Target, a DUF3039 domain-containing protein: MNGARRKAQSAISKGKCVSLAGLPIGCGKTVDPNKEFKNELSRREYGISGLCQSCQDKFDDMFSD

Starting binder, a nanobody: QVQLVESGGGLVQAGGSLRLSCAASGRTSRIYSVGWFRQAPGKEREFVAAIDFLRGITYYADSVKGRFTISRDNAKNTVYLQMNSLKPEDTAVYYCAASRVPSDDISDLYDADYWGQGTQVTVSS

Predicted structure:
Amino acid sequence: MNGARRKAQSAISKGKCVSLAGLPIGCGKTVDPNKEFKNELSRREYGISGLCQSCQDKFDDMFSD
Amino acid sequence: QVQLVESGGGLVQAGGSLRLSCAASGRTSRIYSVGWFRQAPGKEREFVAAIDFLRGITYYADSVKGRFTISRDNAKNTVYLQMNSLKPEDTAVYYCAASRVPSDDISDLYDADYWGQGTQVTVSS
């Protein structure tokens, strides 16, 4: 498991958004998995990437027209 | 869930050019970076180039800087490796790799989540 996967899993286990210093996403905030996510897809994404809803939305906005 | 398929490999004379493609297919998943690696017979797999979608920056191995360019087509979910001024030493199987986890360290692509099956590039003298 590479370092990025370990970081994501650690954040998820602590109920947090993964913290990624120097990147535009990965804010480190506390995540309540029962209330945070707007849909099941976003909740599953958190289980992989460790990103809260707002960071997922920010990534998607970065790749909008 | 994501399948990576490389294409664009082939036989080319030294000094020539090729463009490799790495297409992602399957269920929609976020990909945070894509990299190209290559492996020649009897050698270890080596890093070639990567693009980090979060920072919008590219990375290149010293041996390919100025000759290779990595880019992406957002509309087609495809990453390209433009290879110019090819040398016999560039002969290898080229693999693309993708990460589903955001990273502050591009070297994490060495153990990426998804790998393609590879495309052969052969550069003759």
């Amino acid at each position: 498991m590479n370092g990025a996967r370990r970081k994501a899993q650690s954040a998820i286990s602590k109920g947090k958004c993964v913290s990624l210093a120097g990147l535009p996403i990965g804010c480190g905030k506390t995540v309540d998995p029962n209330k945070e996510f707007k849909n099941e897809l976003s909740r599953r994404e958190y289980g992989i990437s460790g990103l809260c809803q707002s960071c997922q939305d920010k990534f998607d906005d970065m790749f909008s027209d | 869930q994501v399948q990576l398929v490389e294409s664009g490999g082939g036989l080319v004379q030294a000094g020539g050019s090729l463009r490799l493609s790495c297409a992602a297919s399957g269920r929609t998943s976020r990909i945070y970076s894509v990299g190209w690696f290559r492996q020649a017979p009897g050698k270890e797999r080596e890093f070639v180039a990567a693009i980090d979608f979060l920072r919008g920056i590219t990375y290149y191995a010293d041996s390919v800087k100025g000759r290779f360019t990595i880019s992406r087509d957002n509309a087609k979910n495809t990453v390209y490796l433009q290879m110019n001024s090819l040398k016999p030493e560039d002969t290898a199987v080229y693999y693309c790799a993708a990460s589903r986890v955001p990273s502050d360290d591009i070297s994490d692509l060495y153990d990426a989540d998804y790998w393609g099956q590879g495309t052969q590039v052969t550069v003759s003298s």

The site combined the target's charged N-terminal segment, Asn2 to Lys7, with a hydrophobic surface formed by Leu20, Leu23, Ile25, Leu51, Phe59 and Phe63, beside acidic Glu45 and Asp60. The binder's CDR3 lay along the N-terminal segment and reached the leucines, while CDR1 and CDR2 covered the rest.

All structures and binding outcomes here are predictions, with no experimental measurements behind them. Numbering runs sequentially along each chain and follows no antibody scheme.

## Variant 1: positions 99, 101, 103 and 110

The binder with serine 99 to tryptophan, valine 101 to alanine, serine 103 to threonine and tyrosine 110 to glutamate was expected to bind more avidly than the starting sequence. Two previously idle CDR3 positions now met the target's Asn2: Trp99 and Glu110. The glutamate also hydrogen-bonded to the backbone of target Gly3 and paired with target Arg6, a natural role for an acid at the start of a basic helix.

Ala101 kept valine's contacts with target Ala4 and Arg5, and Thr103 settled against Ala4, though binder Arg30 lost target Gln56. No single edit could be credited, and all four entered the parent sequence, the best design so far.

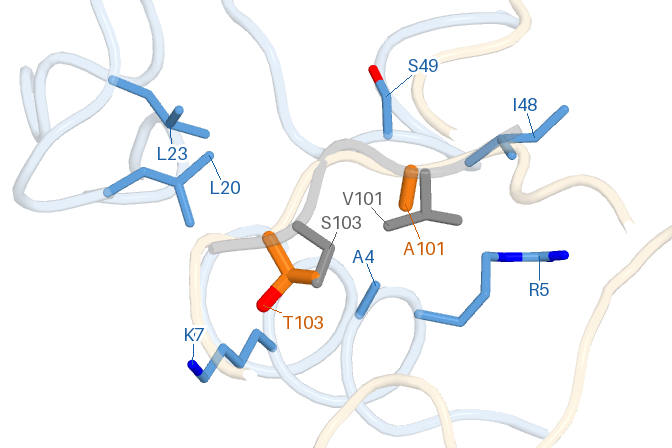
Valine 101 to alanine and serine 103 to threonine, with old side chains gray, new ones orange and target residues, including Ala4, Arg5 and Leu23, blue. Throughout, dashed lines are the polar contacts of just the one model drawn; the text follows the consensus of the predictions, so the two can differ.

## Variant 2: positions 99 and 113

Tryptophan 99 to threonine with aspartate 113 to tyrosine gave a far weaker predicted hit than the parent sequence. Thr99 no longer reached the target's Asn2. Tyr113 still lay against target Arg5 and bonded to its backbone, but lacked aspartate's salt bridge to it and hydrogen bond to Asn2. A neutral ring probably could not replace that charge pairing. Neither edit was kept.

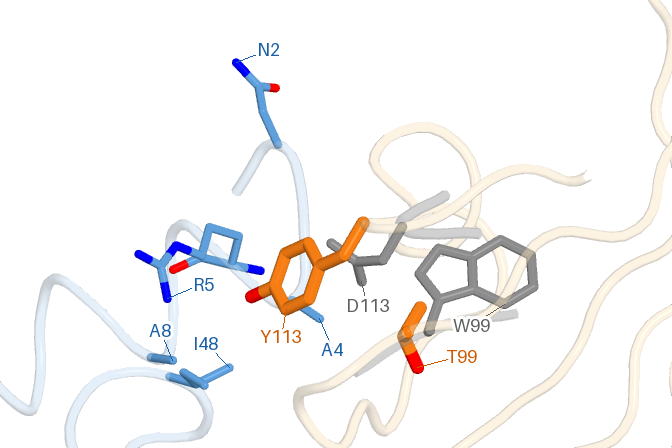
Aspartate 113 to tyrosine and tryptophan 99 to threonine, near target Asn2 and Arg5.

## Variant 3: positions 31 and 108

When isoleucine 31 to arginine and aspartate 108 to threonine were introduced, predicted binding was greatly weakened, and both were dropped. The complex could not be modelled reliably, leaving the parent's contacts as the only guide. Ile31 had only grazed the target's Phe59, whereas Asp108 sat against target Gly3 and Ala4 and paired with Lys7. Losing that acid was a plausible cause.

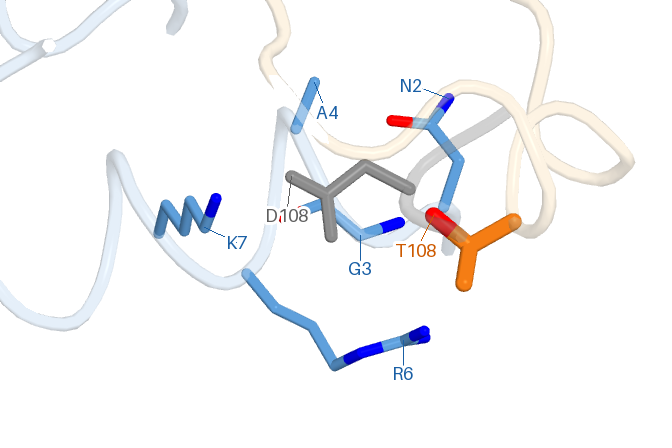
Aspartate 108 to threonine, laid onto the parent's pose beside target Gly3, Ala4 and Lys7.

## Variant 4: positions 30, 54, 103 and 113

For arginine 30 to glycine, leucine 54 to serine, threonine 103 to arginine and aspartate 113 to leucine, the computed outcome was a binder likely far looser than the parent sequence. No dependable structure emerged. The edits removed Arg30's salt bridges to target Glu45 and Asp60, Asp113's bridge to target Arg5, and a leucine nestled in the hydrophobic surface. Any of these could have mattered, and the parent stood.

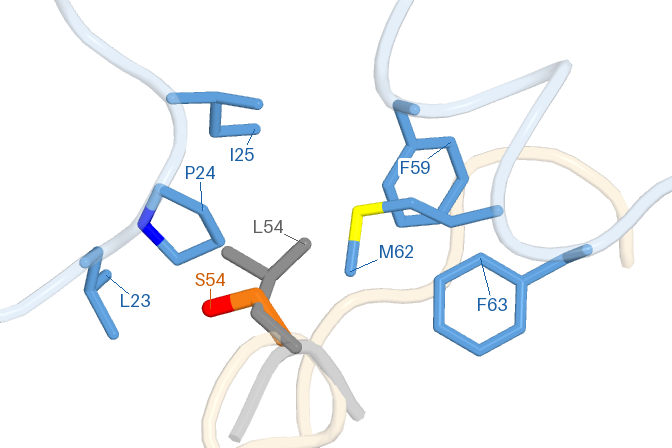
Leucine 54 to serine, laid onto the parent's pose among target Ile25, Phe59 and Met62.

## Variant 5: positions 52 and 102

The binder with aspartate 52 to tryptophan and proline 102 to glutamate was expected to bind far less avidly and was discarded. Its placement was uncertain. Pro102 had rested on the target's Leu20 and Leu51, so glutamate probably brought charge to a greasy patch while loosening the loop. Tryptophan also added bulk where Asp52 had just brushed target Leu23.

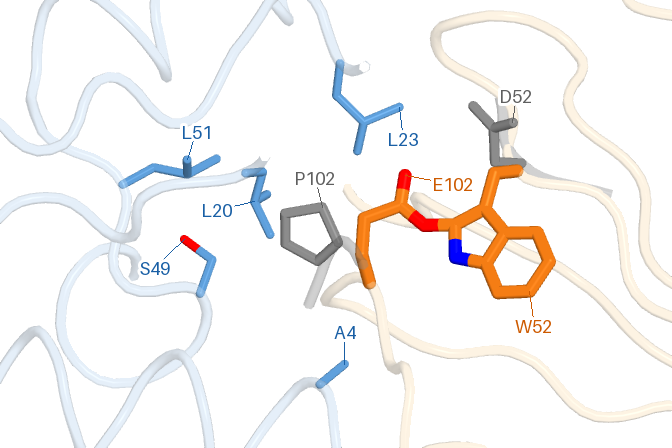
Proline 102 to glutamate and aspartate 52 to tryptophan, laid onto the parent's pose near target Leu20, Leu23 and Leu51.

## Variant 6: positions 103 and 108

Threonine 103 to isoleucine with aspartate 108 to serine made a much weaker predicted hit, and neither was retained. The model gave no trustworthy contacts. Thr103 had touched the target's Ala4, while serine at 108, like threonine before it, could offer target Lys7 no negative charge. That shared loss again suggested a need for Asp108.

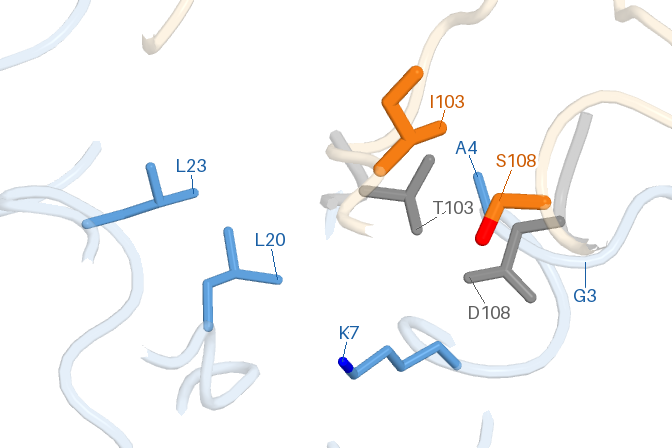
Aspartate 108 to serine and threonine 103 to isoleucine, near target Ala4 and Lys7.

## Variant 7: positions 104 and 113

When aspartate 104 to isoleucine and aspartate 113 to glycine were introduced, modelled binding fell sharply. Ile104 kept contact with the target's Leu23 but could not hydrogen-bond to the backbone of target Ala21. Gly113 let go of target Asn2 and Arg5, and binder Leu54, Arg55 and Trp99 also lost contacts. The acids may have helped seat the wider interface, and both were restored.

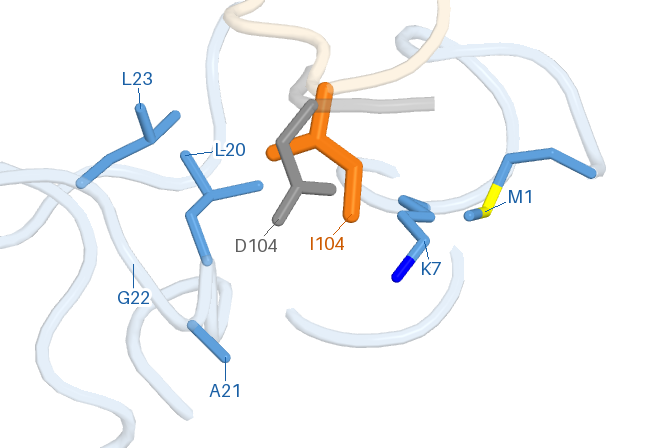
Aspartate 104 to isoleucine, beside target Lys7, Ala21 and Leu23.

## Variant 8: positions 100 and 101

For arginine 100 to tyrosine and alanine 101 to asparagine, the prediction was a much looser binder with no reliable placement. Arg100 had paired with the target's Glu45 while lying against Ile48, and tyrosine could at best imitate the packing. Asparagine may also have been too polar for the spot beside target Ala4. The parent sequence was unchanged.

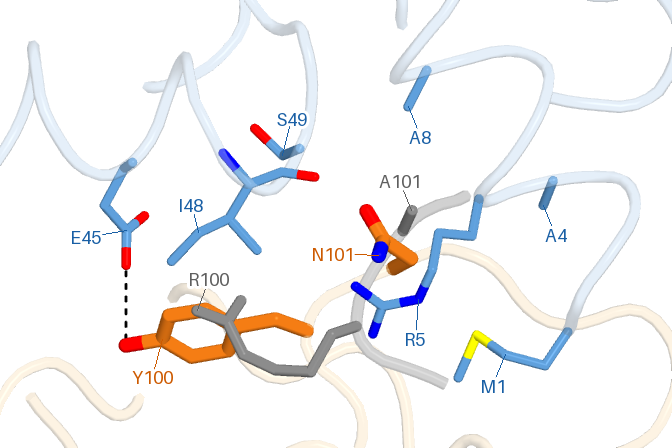
Alanine 101 to asparagine and arginine 100 to tyrosine, near target Ala4, Glu45 and Ile48.

## Variant 9: positions 55, 99, 100 and 113

The binder with arginine 55 to serine, tryptophan 99 to tyrosine, arginine 100 to leucine and aspartate 113 to leucine was expected to bind much less avidly. It yielded no convincing complex and was set aside. Arg55 had lain along the target's Gly22 to Pro24, and Trp99 against target Asn2. The leucines erased salt bridges to target Glu45 and Arg5, a plausible but unisolated cause.

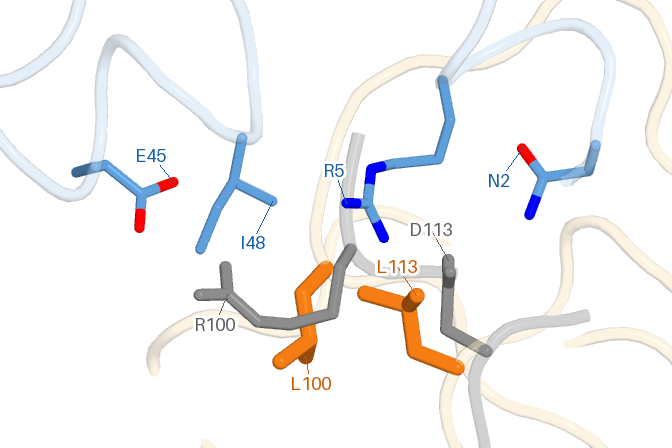
Aspartate 113 to leucine and arginine 100 to leucine, laid onto the parent's pose near target Arg5 and Glu45.

## Variant 10: positions 30, 103, 111 and 113

Arginine 30 to asparagine, threonine 103 to histidine, aspartate 111 to serine and aspartate 113 to serine produced a far weaker predicted hit, which was not kept. Its geometry was unresolved. Asp111 had made little contact, but neutral residues at 30 and 113 presumably cost the salt bridges to the target's Glu45, Asp60 and Arg5.

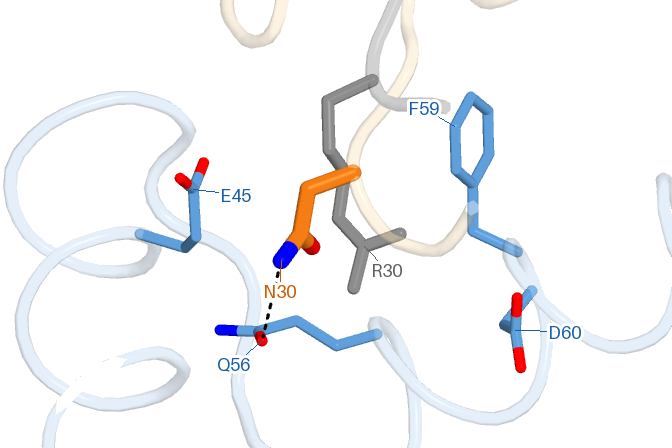
Arginine 30 to asparagine, with target Glu45, Gln56, Phe59 and Asp60.

## Variant 11: positions 32 and 108

When tyrosine 32 to histidine and aspartate 108 to asparagine were introduced, predicted binding dropped steeply, leaving no dependable model. Tyr32 had touched the target's Ile25, Ser49, Leu51 and Phe59 and hydrogen-bonded to Glu45. The smaller, more polar histidine probably could not do both jobs, while asparagine kept Asp108's shape without its charge. Both edits were rejected.

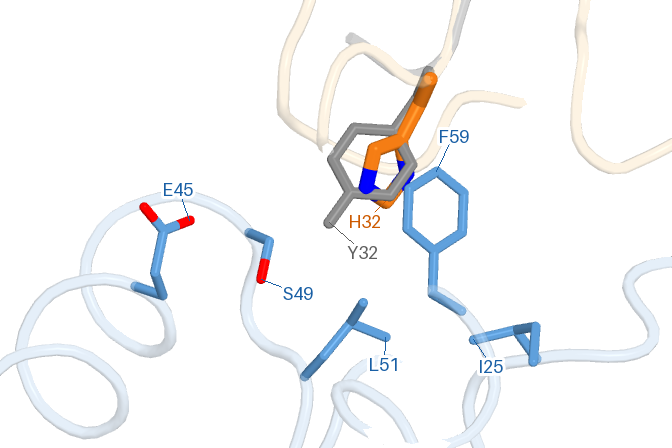
Tyrosine 32 to histidine, among target Ile25, Glu45, Leu51 and Phe59.

## Variant 12: positions 100, 103, 105 and 108

For arginine 100 to lysine, threonine 103 to aspartate, aspartate 105 to tryptophan and aspartate 108 to asparagine, the computed result was a far looser binder. It could not be placed with confidence and went no further. Lysine preserved the charge at 100, but both acids that had paired with the target's Lys7 were gone, and the new Asp103 apparently did not compensate.

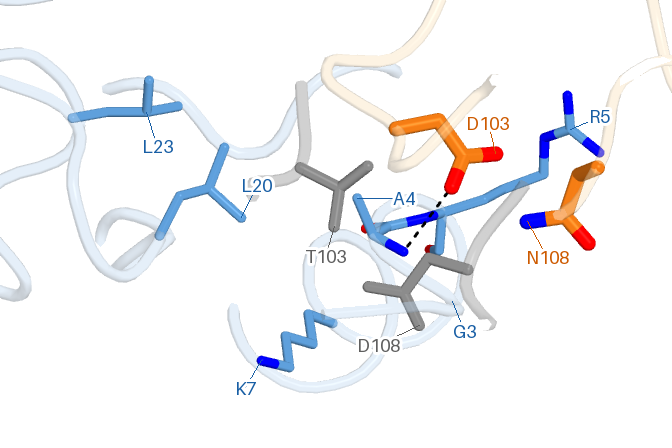
Threonine 103 to aspartate and aspartate 108 to asparagine, near target Ala4 and Lys7.

## Variant 13: positions 29, 54, 101 and 113

The binder with serine 29 to asparagine, leucine 54 to aspartate, alanine 101 to valine and aspartate 113 to tyrosine was expected to bind far less avidly, so the parent remained. Its contacts were uncertain. Ser29 had been peripheral, and Val101 had fitted the starting complex. Likelier causes were an acid at 54 facing the target's Ile25, Phe59 and Met62, and the lost bridge to target Arg5.

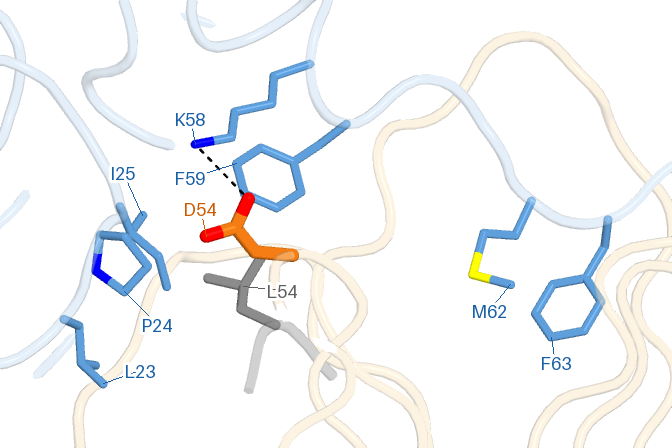
Leucine 54 to aspartate, among target Ile25, Phe59, Met62 and Phe63.

## Variant 14: positions 32 and 111

Tyrosine 32 to leucine with aspartate 111 to glutamine gave a much weaker predicted hit, without a credible structure, and was dropped. Because Asp111 had only skimmed the target's Asn2, suspicion fell on position 32. Leucine stayed hydrophobic but offered neither an aromatic ring nor a hydroxyl for target Glu45.

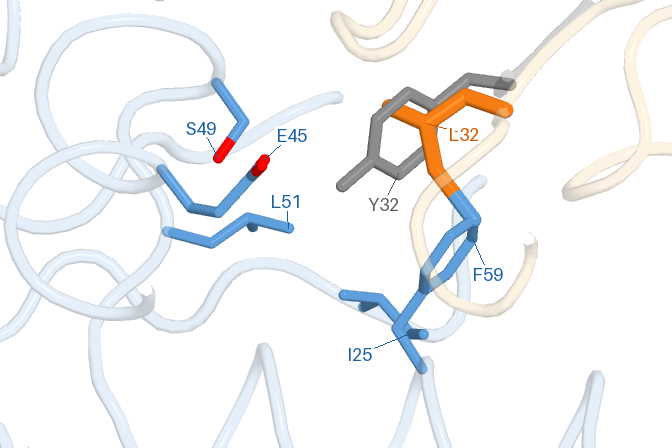
Tyrosine 32 to leucine, with target Ile25, Glu45, Leu51 and Phe59.

## Variant 15: positions 52 and 107

When aspartate 52 to glutamate and serine 107 to asparagine were introduced, predicted binding improved, and both joined the parent sequence. Position 52 still only brushed the target's Leu23, and 107 made no steady contact before or after. Binder Asp111 came to rest against target Asn2, but the contacts did not clearly explain the gain.

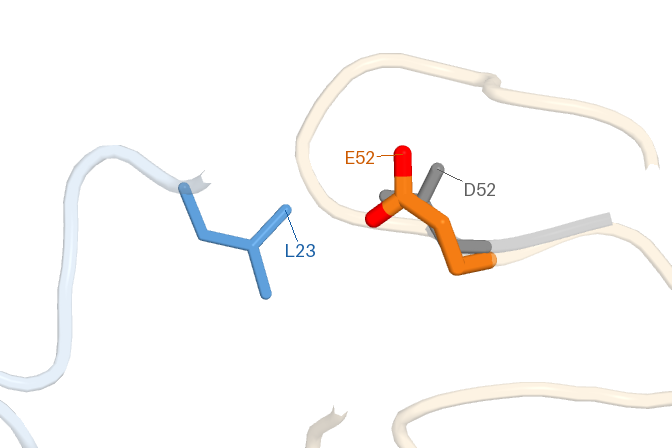
Aspartate 52 to glutamate, beside target Leu23.

## Variant 16: positions 53 and 55

For phenylalanine 53 to leucine and arginine 55 to serine, the computed outcome was a binder likely tighter than the parent sequence, and both were carried forward. Leu53 kept the contact with the target's Phe63, while Ser55 gave up arginine's backbone hydrogen bond to target Gly22 and most of its packing.

Elsewhere, binder Arg27 reached target Phe63 and binder Arg30 gained target Gln56 and Phe59, although some contacts with target Leu23 and Lys7 faded. Smaller CDR2 side chains may have let CDR1 settle closer. In hindsight, Ser55 alone was unlikely to explain variant 9.

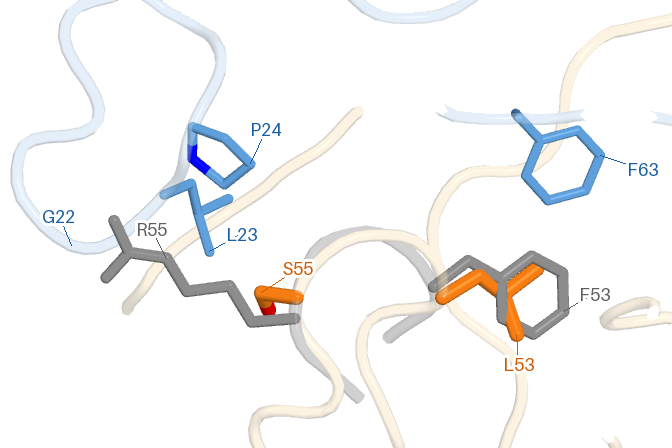
Arginine 55 to serine and phenylalanine 53 to leucine, near target Gly22, Leu23, Pro24 and Phe63.

## Variant 17: positions 32 and 103

The binder with tyrosine 32 to histidine and threonine 103 to serine was expected to bind much less avidly and was not adopted. No reliable complex was obtained. Since the starting design had accommodated Ser103, the likelier cause was losing tyrosine's fit against the target's Leu51 and Phe59 and its bond to Glu45.

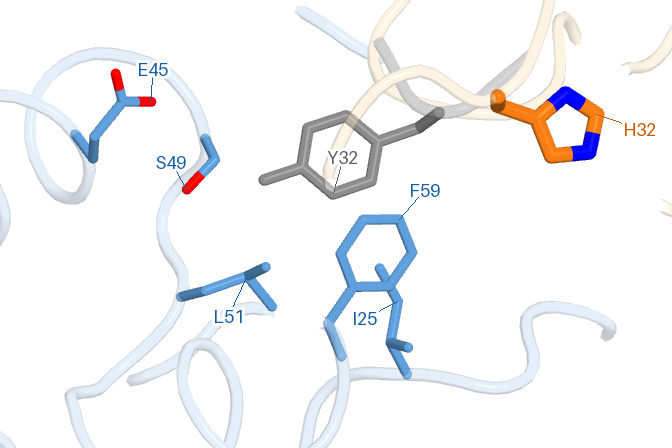
Tyrosine 32 to histidine, beside target Glu45, Ser49, Leu51 and Phe59.

## Variant 18: positions 27 and 30

Arginine 27 to lysine with arginine 30 to asparagine made a far weaker predicted hit and was discarded. Lys27 lost the contact with the target's Phe63. Asn30 lost the salt bridge to target Asp60, the hydrogen bond to Gln56 and the packing against Glu45 and Phe59, probably because it lacked both reach and charge.

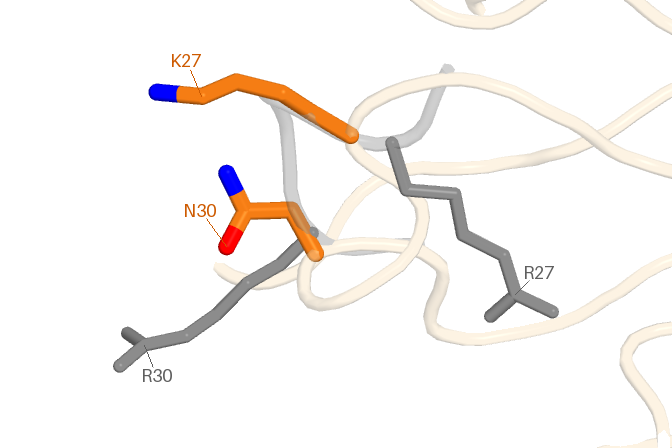
Arginine 30 to asparagine and arginine 27 to lysine, with the old binder laid onto the new pose and no target residue close enough to draw.

## The resulting design

Variant 16 was the best overall, with a confidently modelled interface and far better predicted binding than the start. It combined the edits of variants 1, 15 and 16.

Final sequence: QVQLVESGGGLVQAGGSLRLSCAASGRTSRIYSVGWFRQAPGKEREFVAAIELLSGITYYADSVKGRFTISRDNAKNTVYLQMNSLKPEDTAVYYCAAWRAPTDDINDLEDADYWGQGTQVTVSS

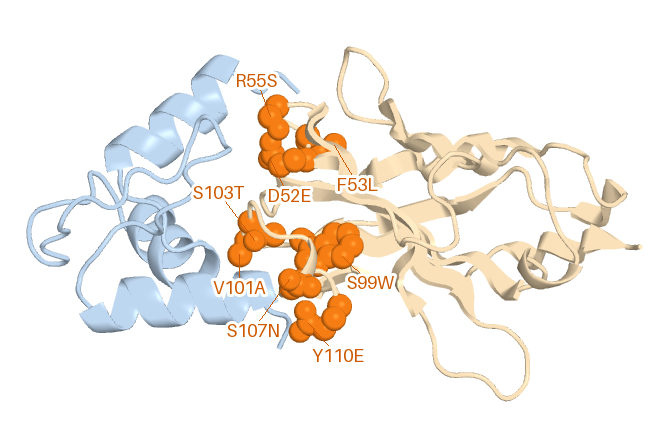
The whole final complex, with the target pale blue, the binder pale orange and side chains that differ from the start as orange spheres.

Against the target's N-terminal helix, the predictions favored an acidic CDR3: Asp104 and Asp108 for target Lys7, Glu110 for target Arg6, and Asp113 for target Arg5, with compact Ala101 and Thr103 beside target Ala4. On the hydrophobic surface they favored the binder's nonpolar Leu54 and Pro102, together with Tyr32, which both packed and hydrogen-bonded. The target's Asp60 and Glu45 were best served by long, basic side chains at binder positions 30 and 100.

They disfavored neutralizing those salt bridges, replacing Tyr32, or putting polar or charged residues at 54 and 102. Room for change appeared at binder positions with few or no contacts, such as 52, 53, 107 and 110, and at 55. Every variant carried several edits, so each of these preferences remains an inference.